# Side-chain changes in a minibinder against ribosomal protein bL21

The target was the bacterial large ribosomal subunit protein bL21.

Target sequence: MYAIVKTGGKQFKVAPGDQIAVEKLFEQPGETVLLTEVVLISDETGTKVGTPFVAGASVKAKVVEHGKARKIVVFKYKSKKNYHKKQGHRQPFTKLQIESIQE

Starting minibinder: SLRGIAREARRLIRKLQRASLGEQPGVLREIKRLIRRFIEILRRSTAPDAPRKIPVLQNLLEIILGLEGNPYVVEIGTDVLRAIIKMAQQ

In silico complex, binder last:
């Protein structure tokens, strides 16, 4: 069983027990978030598709932490003797622990 | 025809499940074309439930468009194709 949810303009495939990193949310670590933009739910009995969202569906998640992602540094050639400690632009994110898919 | 849609969707399931990583973008393009063809058939249909199915297919198309580079392409793509088969048989 899994769902596809939209948050922060992106799609995420989620199942209970997963962790995902989404665009930063306001809820604090330990708080529960309901993700209501559920575009698809799939299980053993079939697939429900939203128009645009599956009515009455939500994904329950717990905020694990907030953080900032590192930018990727691109090199033409990577020397084994050279590496760089990088300090780059960071994108805020929220890590969620997926608890359940509710229909 | 809708029987043609279902037959092609079954073919694409097998193709997707056998596809290498390099072949997946091509299979995704075929799935997108199939969904667009299904929508076109429904837009010309006089069946009473045809308007109801079009928004579902448009949402499935959006899901497929979001799968490029996704590690779950085979699982999600297969479920999309199964939903297409079910709708074509209704």
């Amino acid at each position: 069983m899994y769902a596809i949810v939209k948050t922060g303009g992106k799609q995420f495939k989620v199942a209970p027990g997963d962790q995902i990193a989404v665009e930063k949310l306001f809820e604090q670590p330990g708080e529960t978030v309901l993700l209501t933009e559920v575009v698809l739910i799939s299980d053993e009995t079939g697939t429900k598709v939203g128009t645009p969202f599956v009515a009455g569906a939500s994904v329950k998640a717990k905020v694990v932490e907030h953080g900032k992602a590192r930018k990727i540094v691109v090199f033409k050639y990577k020397s084994k003797k050279n590496y760089h400690k990088k300090q780059g632009h960071r994108q805020p994110f929220t890590k969620l622990q997926i608890e359940s898919i509710q229909e | 025809s809708l029987r043609g849609i279902a037959r092609e969707a079954r073919r694409l399931i097998r193709k997707l499940q056998r596809a290498s990583l390099g072949e997946q973008p091509g299979v995704l393009r075929e799935i997108k074309r199939l969904i667009r063809r299904f929508i076109e058939i429904l837009r010309r249909s006089t069946a009473p439930d045809a308007p109801r199915k079009i928004p579902v297919l448009q949402n499935l198309l959006e899901i497929i468009l979001g799968l490029e580079g996704n590690p779950y392409v085979v699982e999600i793509g297969t479920d999309v194709l199964r939903a297409i088969i079910k709708m074509a048989q209704q």

All structures and binding effects described here came from a prediction model, not from experiments.

## 1. G66L

The first change put leucine at G66, a residue in binder helix 3 that only grazed the target's Q11. The variant was predicted to bind more weakly and was dropped. L66 made fuller contact with Q11, so the contacts did not explain the loss.

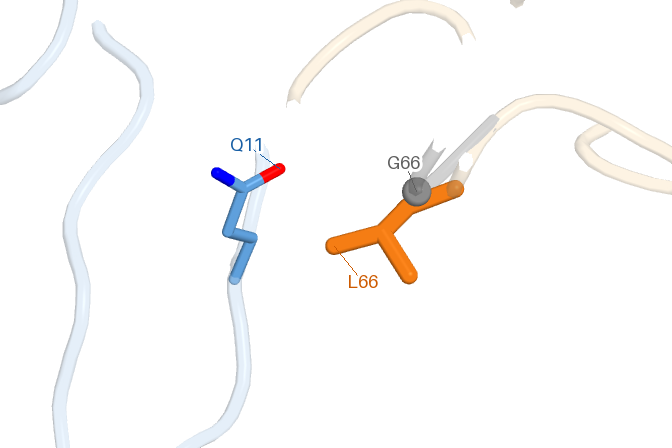
G66L beside target Q11, with the old side chain in gray, the new one in orange and the target in blue. In every panel, a dashed line is a polar contact in that particular model; the text goes by what most predictions agree on, which may be fewer bonds.

## 2. D79G

D79, in binder helix 4, hydrogen-bonded to target Y2 and S42. Replacing it with glycine gave a large predicted loss. Both bonds disappeared, and binder I76 lost contact with Y2. The bonds probably anchored this helix, which glycine may also have loosened.

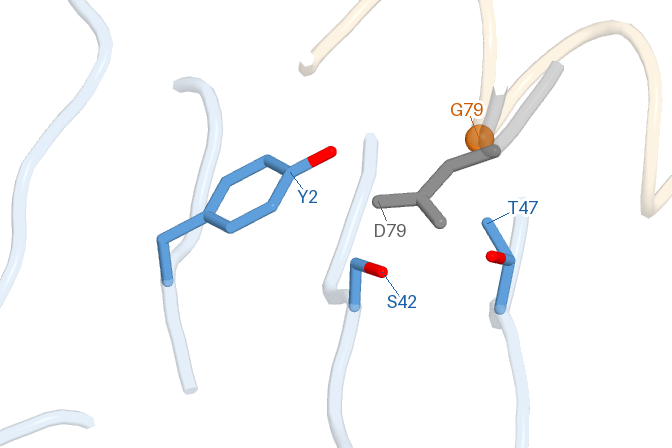
D79G with target Y2, S42 and T47.

## 3. I63N

Binder I63, in helix 3, rested against I4, V39 and L40 on the target's strands. Asparagine here was expected to reduce affinity sharply. The binder could no longer be placed reliably, plausibly because a polar amide is costly to bury in a hydrophobic patch.

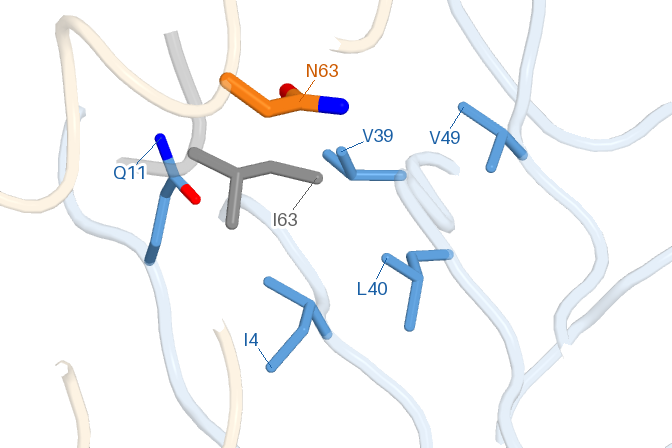
I63N among target I4, Q11, V39, L40 and V49.

## 4. V56N

This step put asparagine at V56, which lay in helix 3 against target V49 and T51. It was predicted to destabilize the complex greatly. N56 touched the same residues but formed no hydrogen bond to them, so its amide may have given up water without compensation.

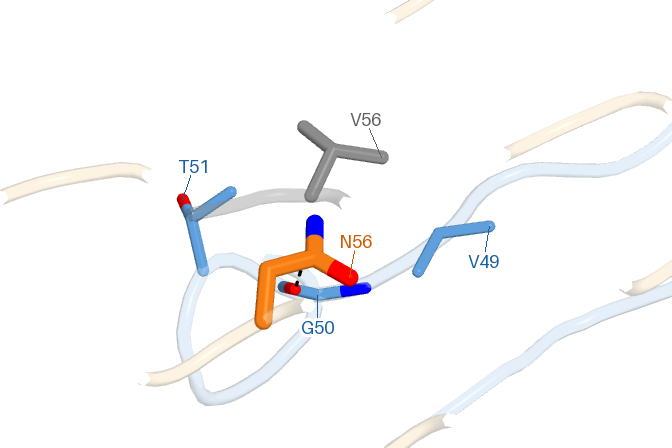
V56N with target V49, G50 and T51.

## 5. V56Q

The same valine, against target V49 and T51, next became glutamine. The predicted gain was large, and this variant became the current lead. Q56 kept both contacts and hydrogen-bonded to the V49 backbone, while binder N59 gained contact with target V39. One methylene longer than asparagine, glutamine apparently could reach a partner for its amide.

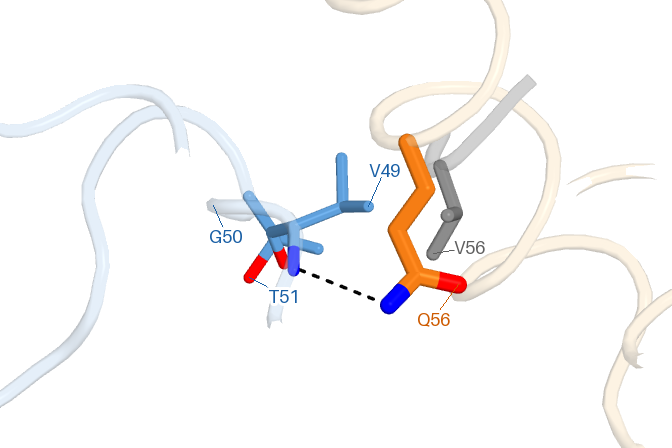
V56Q with target V49, G50 and T51.

## 6. R52D, L60K and E62H

Three helix 3 residues changed together. R52 had skimmed target T51, L60 had covered target V49, and E62 had formed a salt bridge with target K6. The variant was predicted to bind far more weakly than the current lead. No dependable arrangement emerged. Losing hydrophobic cover and a charge pair could both have mattered, but neither was tested alone.

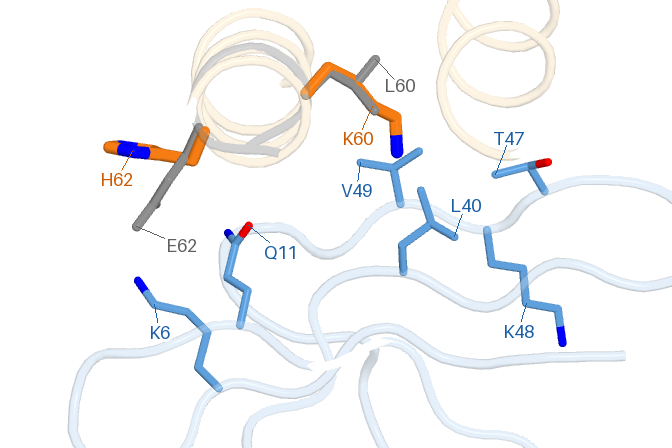
L60K and E62H laid onto the earlier design's pose, near target K6, Q11, L40 and V49.

## 7. N59V

In helix 3, N59 touched target V39 and P52 and hydrogen-bonded to the backbone of the target's loop at G50 and P52. Valine was expected to enhance affinity, and it joined Q56 in the current lead. V59 gave up those bonds and nestled among target V39, V49 and P52. A compact hydrophobic fit seemed to be worth more here than the polar links.

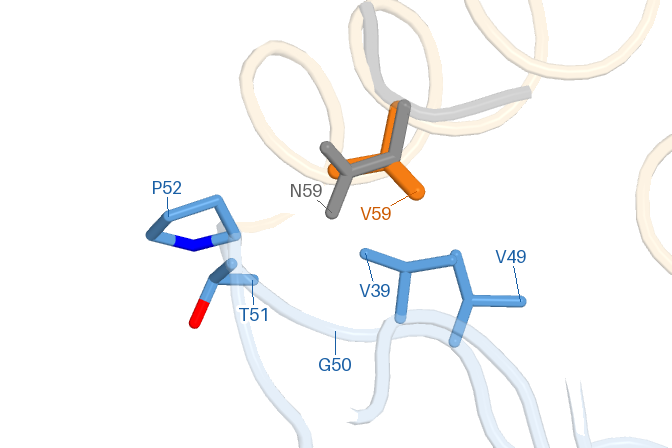
N59V with target V39, V49, G50 and P52.

## 8. E62T, I76L and A83T

Before this step, binder E62 paired with target K6. In helix 4, I76 contacted target Y2, I4 and K13, and A83 met target T47. Together the changes brought a large predicted loss. L76 kept its neighbors, but T62 lost the salt bridge and T83 made only faint contact. Binder V59, E75 and D79 also parted from target V39, Y2 and S42, respectively, suggesting a broad disturbance that could not be assigned to one change.

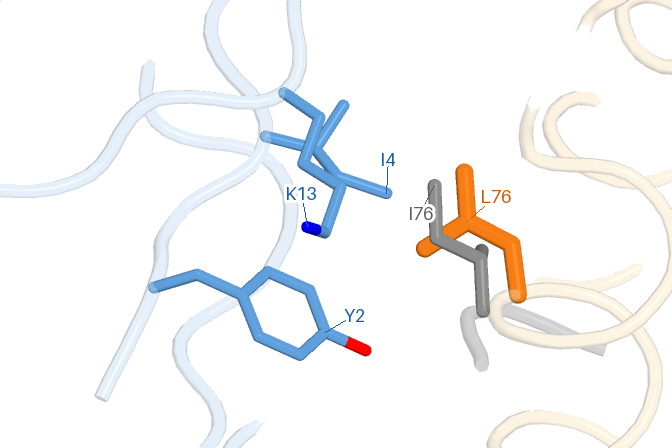
I76L with target Y2, I4 and K13.

## 9. R52E, I63Y and A83M

Binder R52 had brushed target T51, I63 had covered target I4, V39 and L40, and A83 had adjoined target T47. Replacing all three was predicted to destabilize the complex severely. The binder's placement became uncertain. Tyrosine may have been too bulky for the hydrophobic patch, although the other changes could have contributed.

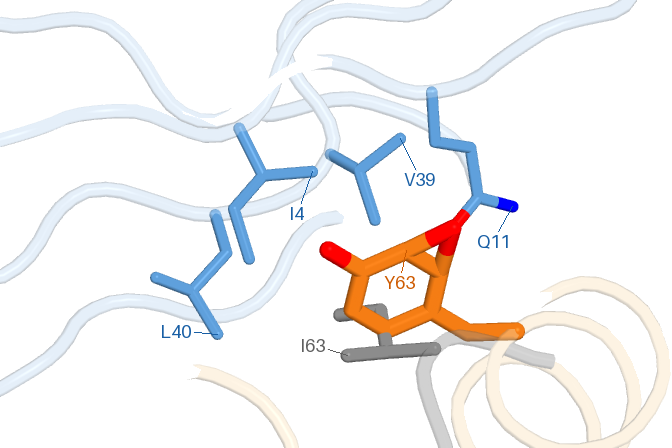
I63Y with target I4, Q11, V39 and L40.

## 10. I76R

Arginine replaced binder I76, which lay across target Y2, I4 and K13. Much weaker binding was predicted, and no trustworthy complex was obtained. The change probably disrupted nonpolar packing while bringing a positive charge close to K13.

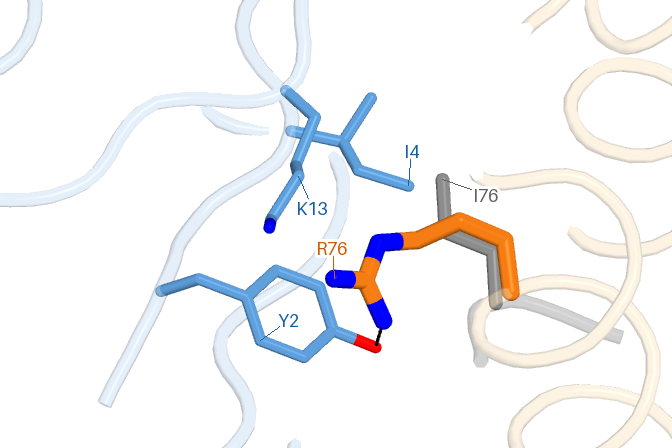
I76R with target Y2, I4 and K13.

## 11. E40R

This change reversed the charge of E40, a helix 2 residue with no consistent target contact. Predicted affinity was essentially unchanged, and the current lead stood. R40 did not engage the target either, which likely explained the indifference.

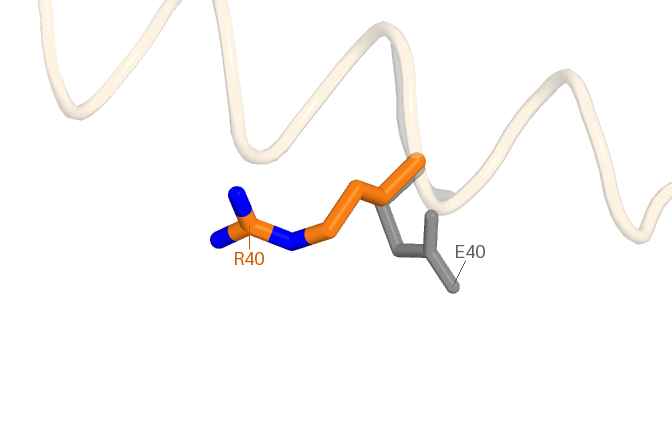
E40R, with no target residue near enough to draw.

## 12. D79E

Binder D79, the hydrogen-bond partner of target Y2 and S42, was lengthened to glutamate. This was expected to reduce affinity greatly. E79 still bonded to Y2 but not to S42, and the binder shifted. Its I63 backbone gained a hydrogen bond to target Q11, but its Q56, V59 and E62 separated from target T51, V39 and K6, respectively. The site appeared to need aspartate's short reach, since keeping the charge was not enough.

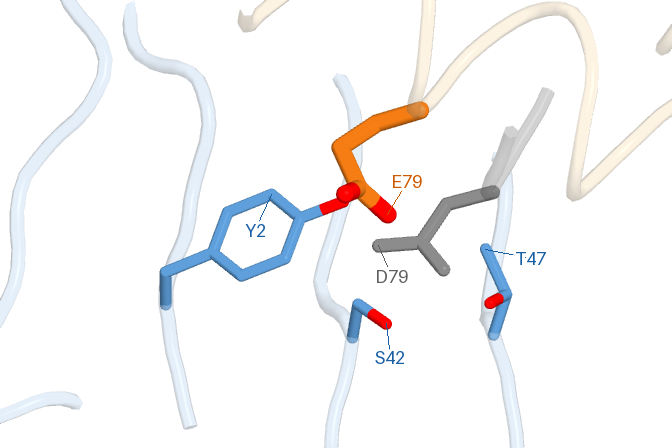
D79E with target Y2, S42 and T47.

## 13. R52Y, V59W and D79Q

In the current lead, R52 grazed target T51, V59 sat among target V39, V49 and P52, and D79 bonded to target Y2 and S42. The triple variant was predicted to bind far more weakly. Its position was too uncertain to assign contacts. Tryptophan may have crowded its site, and glutamine may have overreached as glutamate seemed to, but the effects were inseparable.

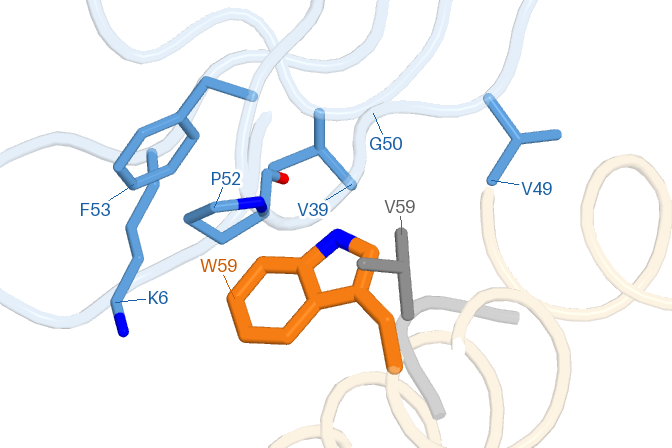
V59W with target K6, V39, V49, P52 and F53.

## 14. V59S

Serine took the place of binder V59, next to target V39, V49 and P52. The result was a predicted loss. S59 hydrogen-bonded to the target's G50 backbone but gave up valine's packing, and binder Q56 no longer lay against V49. As with asparagine, backbone bonding seemed a poor substitute for hydrophobic contact here.

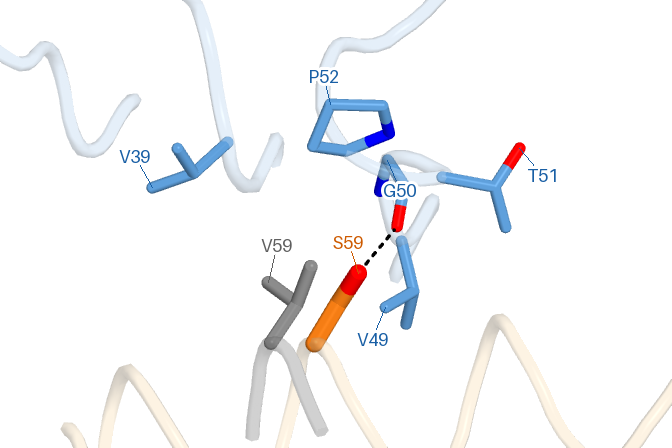
V59S with target V39, V49, G50 and P52.

## 15. E75S

E75, in helix 4, leaned on target Y2 and formed a salt bridge with target K13. Serine was expected to leave affinity about the same, so the current lead kept E75. S75 lost the bridge and scarcely reached Y2. The charge pair apparently added little, perhaps because water competed for both partners.

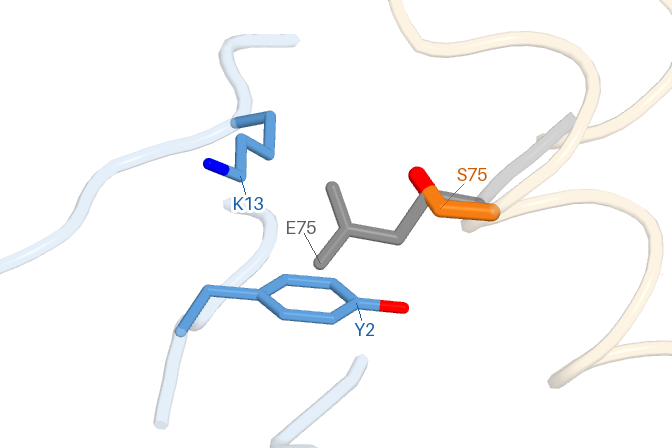
E75S with target Y2 and K13.

## 16. V59L, E62S and E75D

This step altered V59 at target V39, V49 and P52, E62 at target K6, and E75 at target Y2 and K13. The combination was predicted to destabilize the complex strongly. L59 touched target V39 and G50, both salt bridges vanished, and binder P55 left target T51. Since the E75 bridge had seemed dispensable, positions 59 and 62 were the likelier causes, though neither change was isolated.

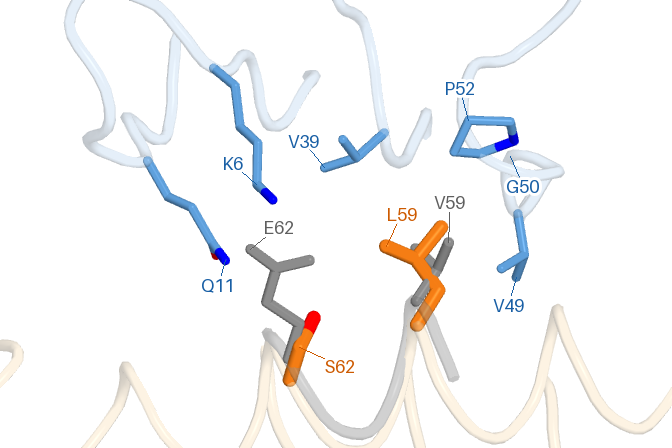
V59L and E62S with target K6, Q11, V39, V49, G50 and P52.

## 17. E62V, I63K and I76V

Binder E62 had paired with target K6, I63 had met target I4, V39 and L40, and I76 had met target Y2, I4 and K13. A large predicted loss followed their replacement, with no reliable binding geometry. Burying lysine in the hydrophobic patch was one plausible cause, confounded by the other two changes.

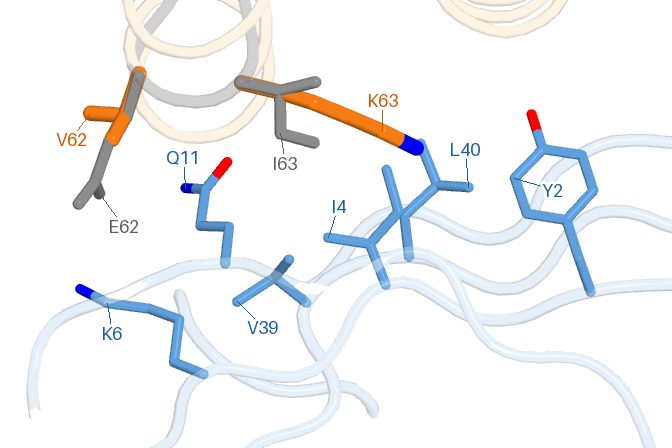
I63K and E62V laid onto the earlier design's pose, near target I4, K6, V39 and L40.

## 18. R52L, P55V and Y72D

In helix 3, R52 just reached target T51 and P55 rested on it, while Y72, in a binder loop, lay against target K13. The changes were predicted to stabilize the complex, and all three entered the current lead. L52 and V55 both pressed against T51, and D72 kept the K13 contact while adding a salt bridge. Better nonpolar cover, the new charge pair or a more regular helix without proline could each have helped.

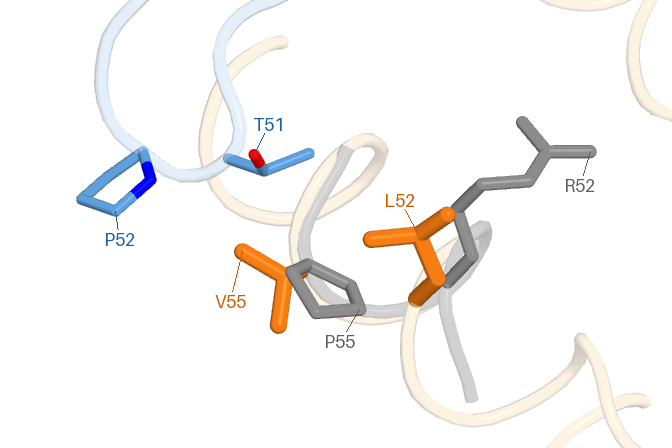
P55V and R52L with target T51 and P52.

## Final design

The best design came from step 18 and carried R52L, P55V, V56Q, N59V and Y72D. It was predicted to bind far more tightly than the start, with a confidently modelled interface.

Final sequence: SLRGIAREARRLIRKLQRASLGEQPGVLREIKRLIRRFIEILRRSTAPDAPLKIVQLQVLLEIILGLEGNPDVVEIGTDVLRAIIKMAQQ

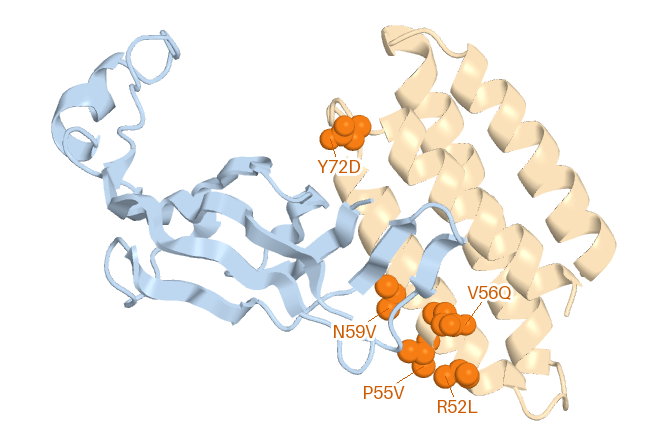
The whole final complex, with the target pale blue, the binder pale orange and side chains that differ from the start as orange spheres.

## What this target wants from a binder

The predictions favored a hydrophobic center: binder I63 on target I4, V39 and L40, binder I76 on target Y2, I4 and K13, and a compact valine at 59 among target V39, V49 and P52. Binder L60 also covered V49 but was never changed alone.

At two polar positions, length mattered. Aspartate at 79 bonded to both target Y2 and S42. Glutamine at 56 outperformed valine and asparagine, although its bond to the target's V49 backbone was not seen in the final model.

Around these, the predictions favored nonpolar residues at 52 and 55 over target T51, and acids at 62 and 72 facing target K6 and K13, though only on evidence from combined changes. Binder positions 40 and 75 each tolerated the single change tried.

They disfavored asparagine at 56 or 63, serine at 59, leucine at 66, arginine at 76, and glycine or glutamate at 79. Combinations that put large aromatics or lysine into the hydrophobic center, or removed E62, were also predicted to bind much more weakly.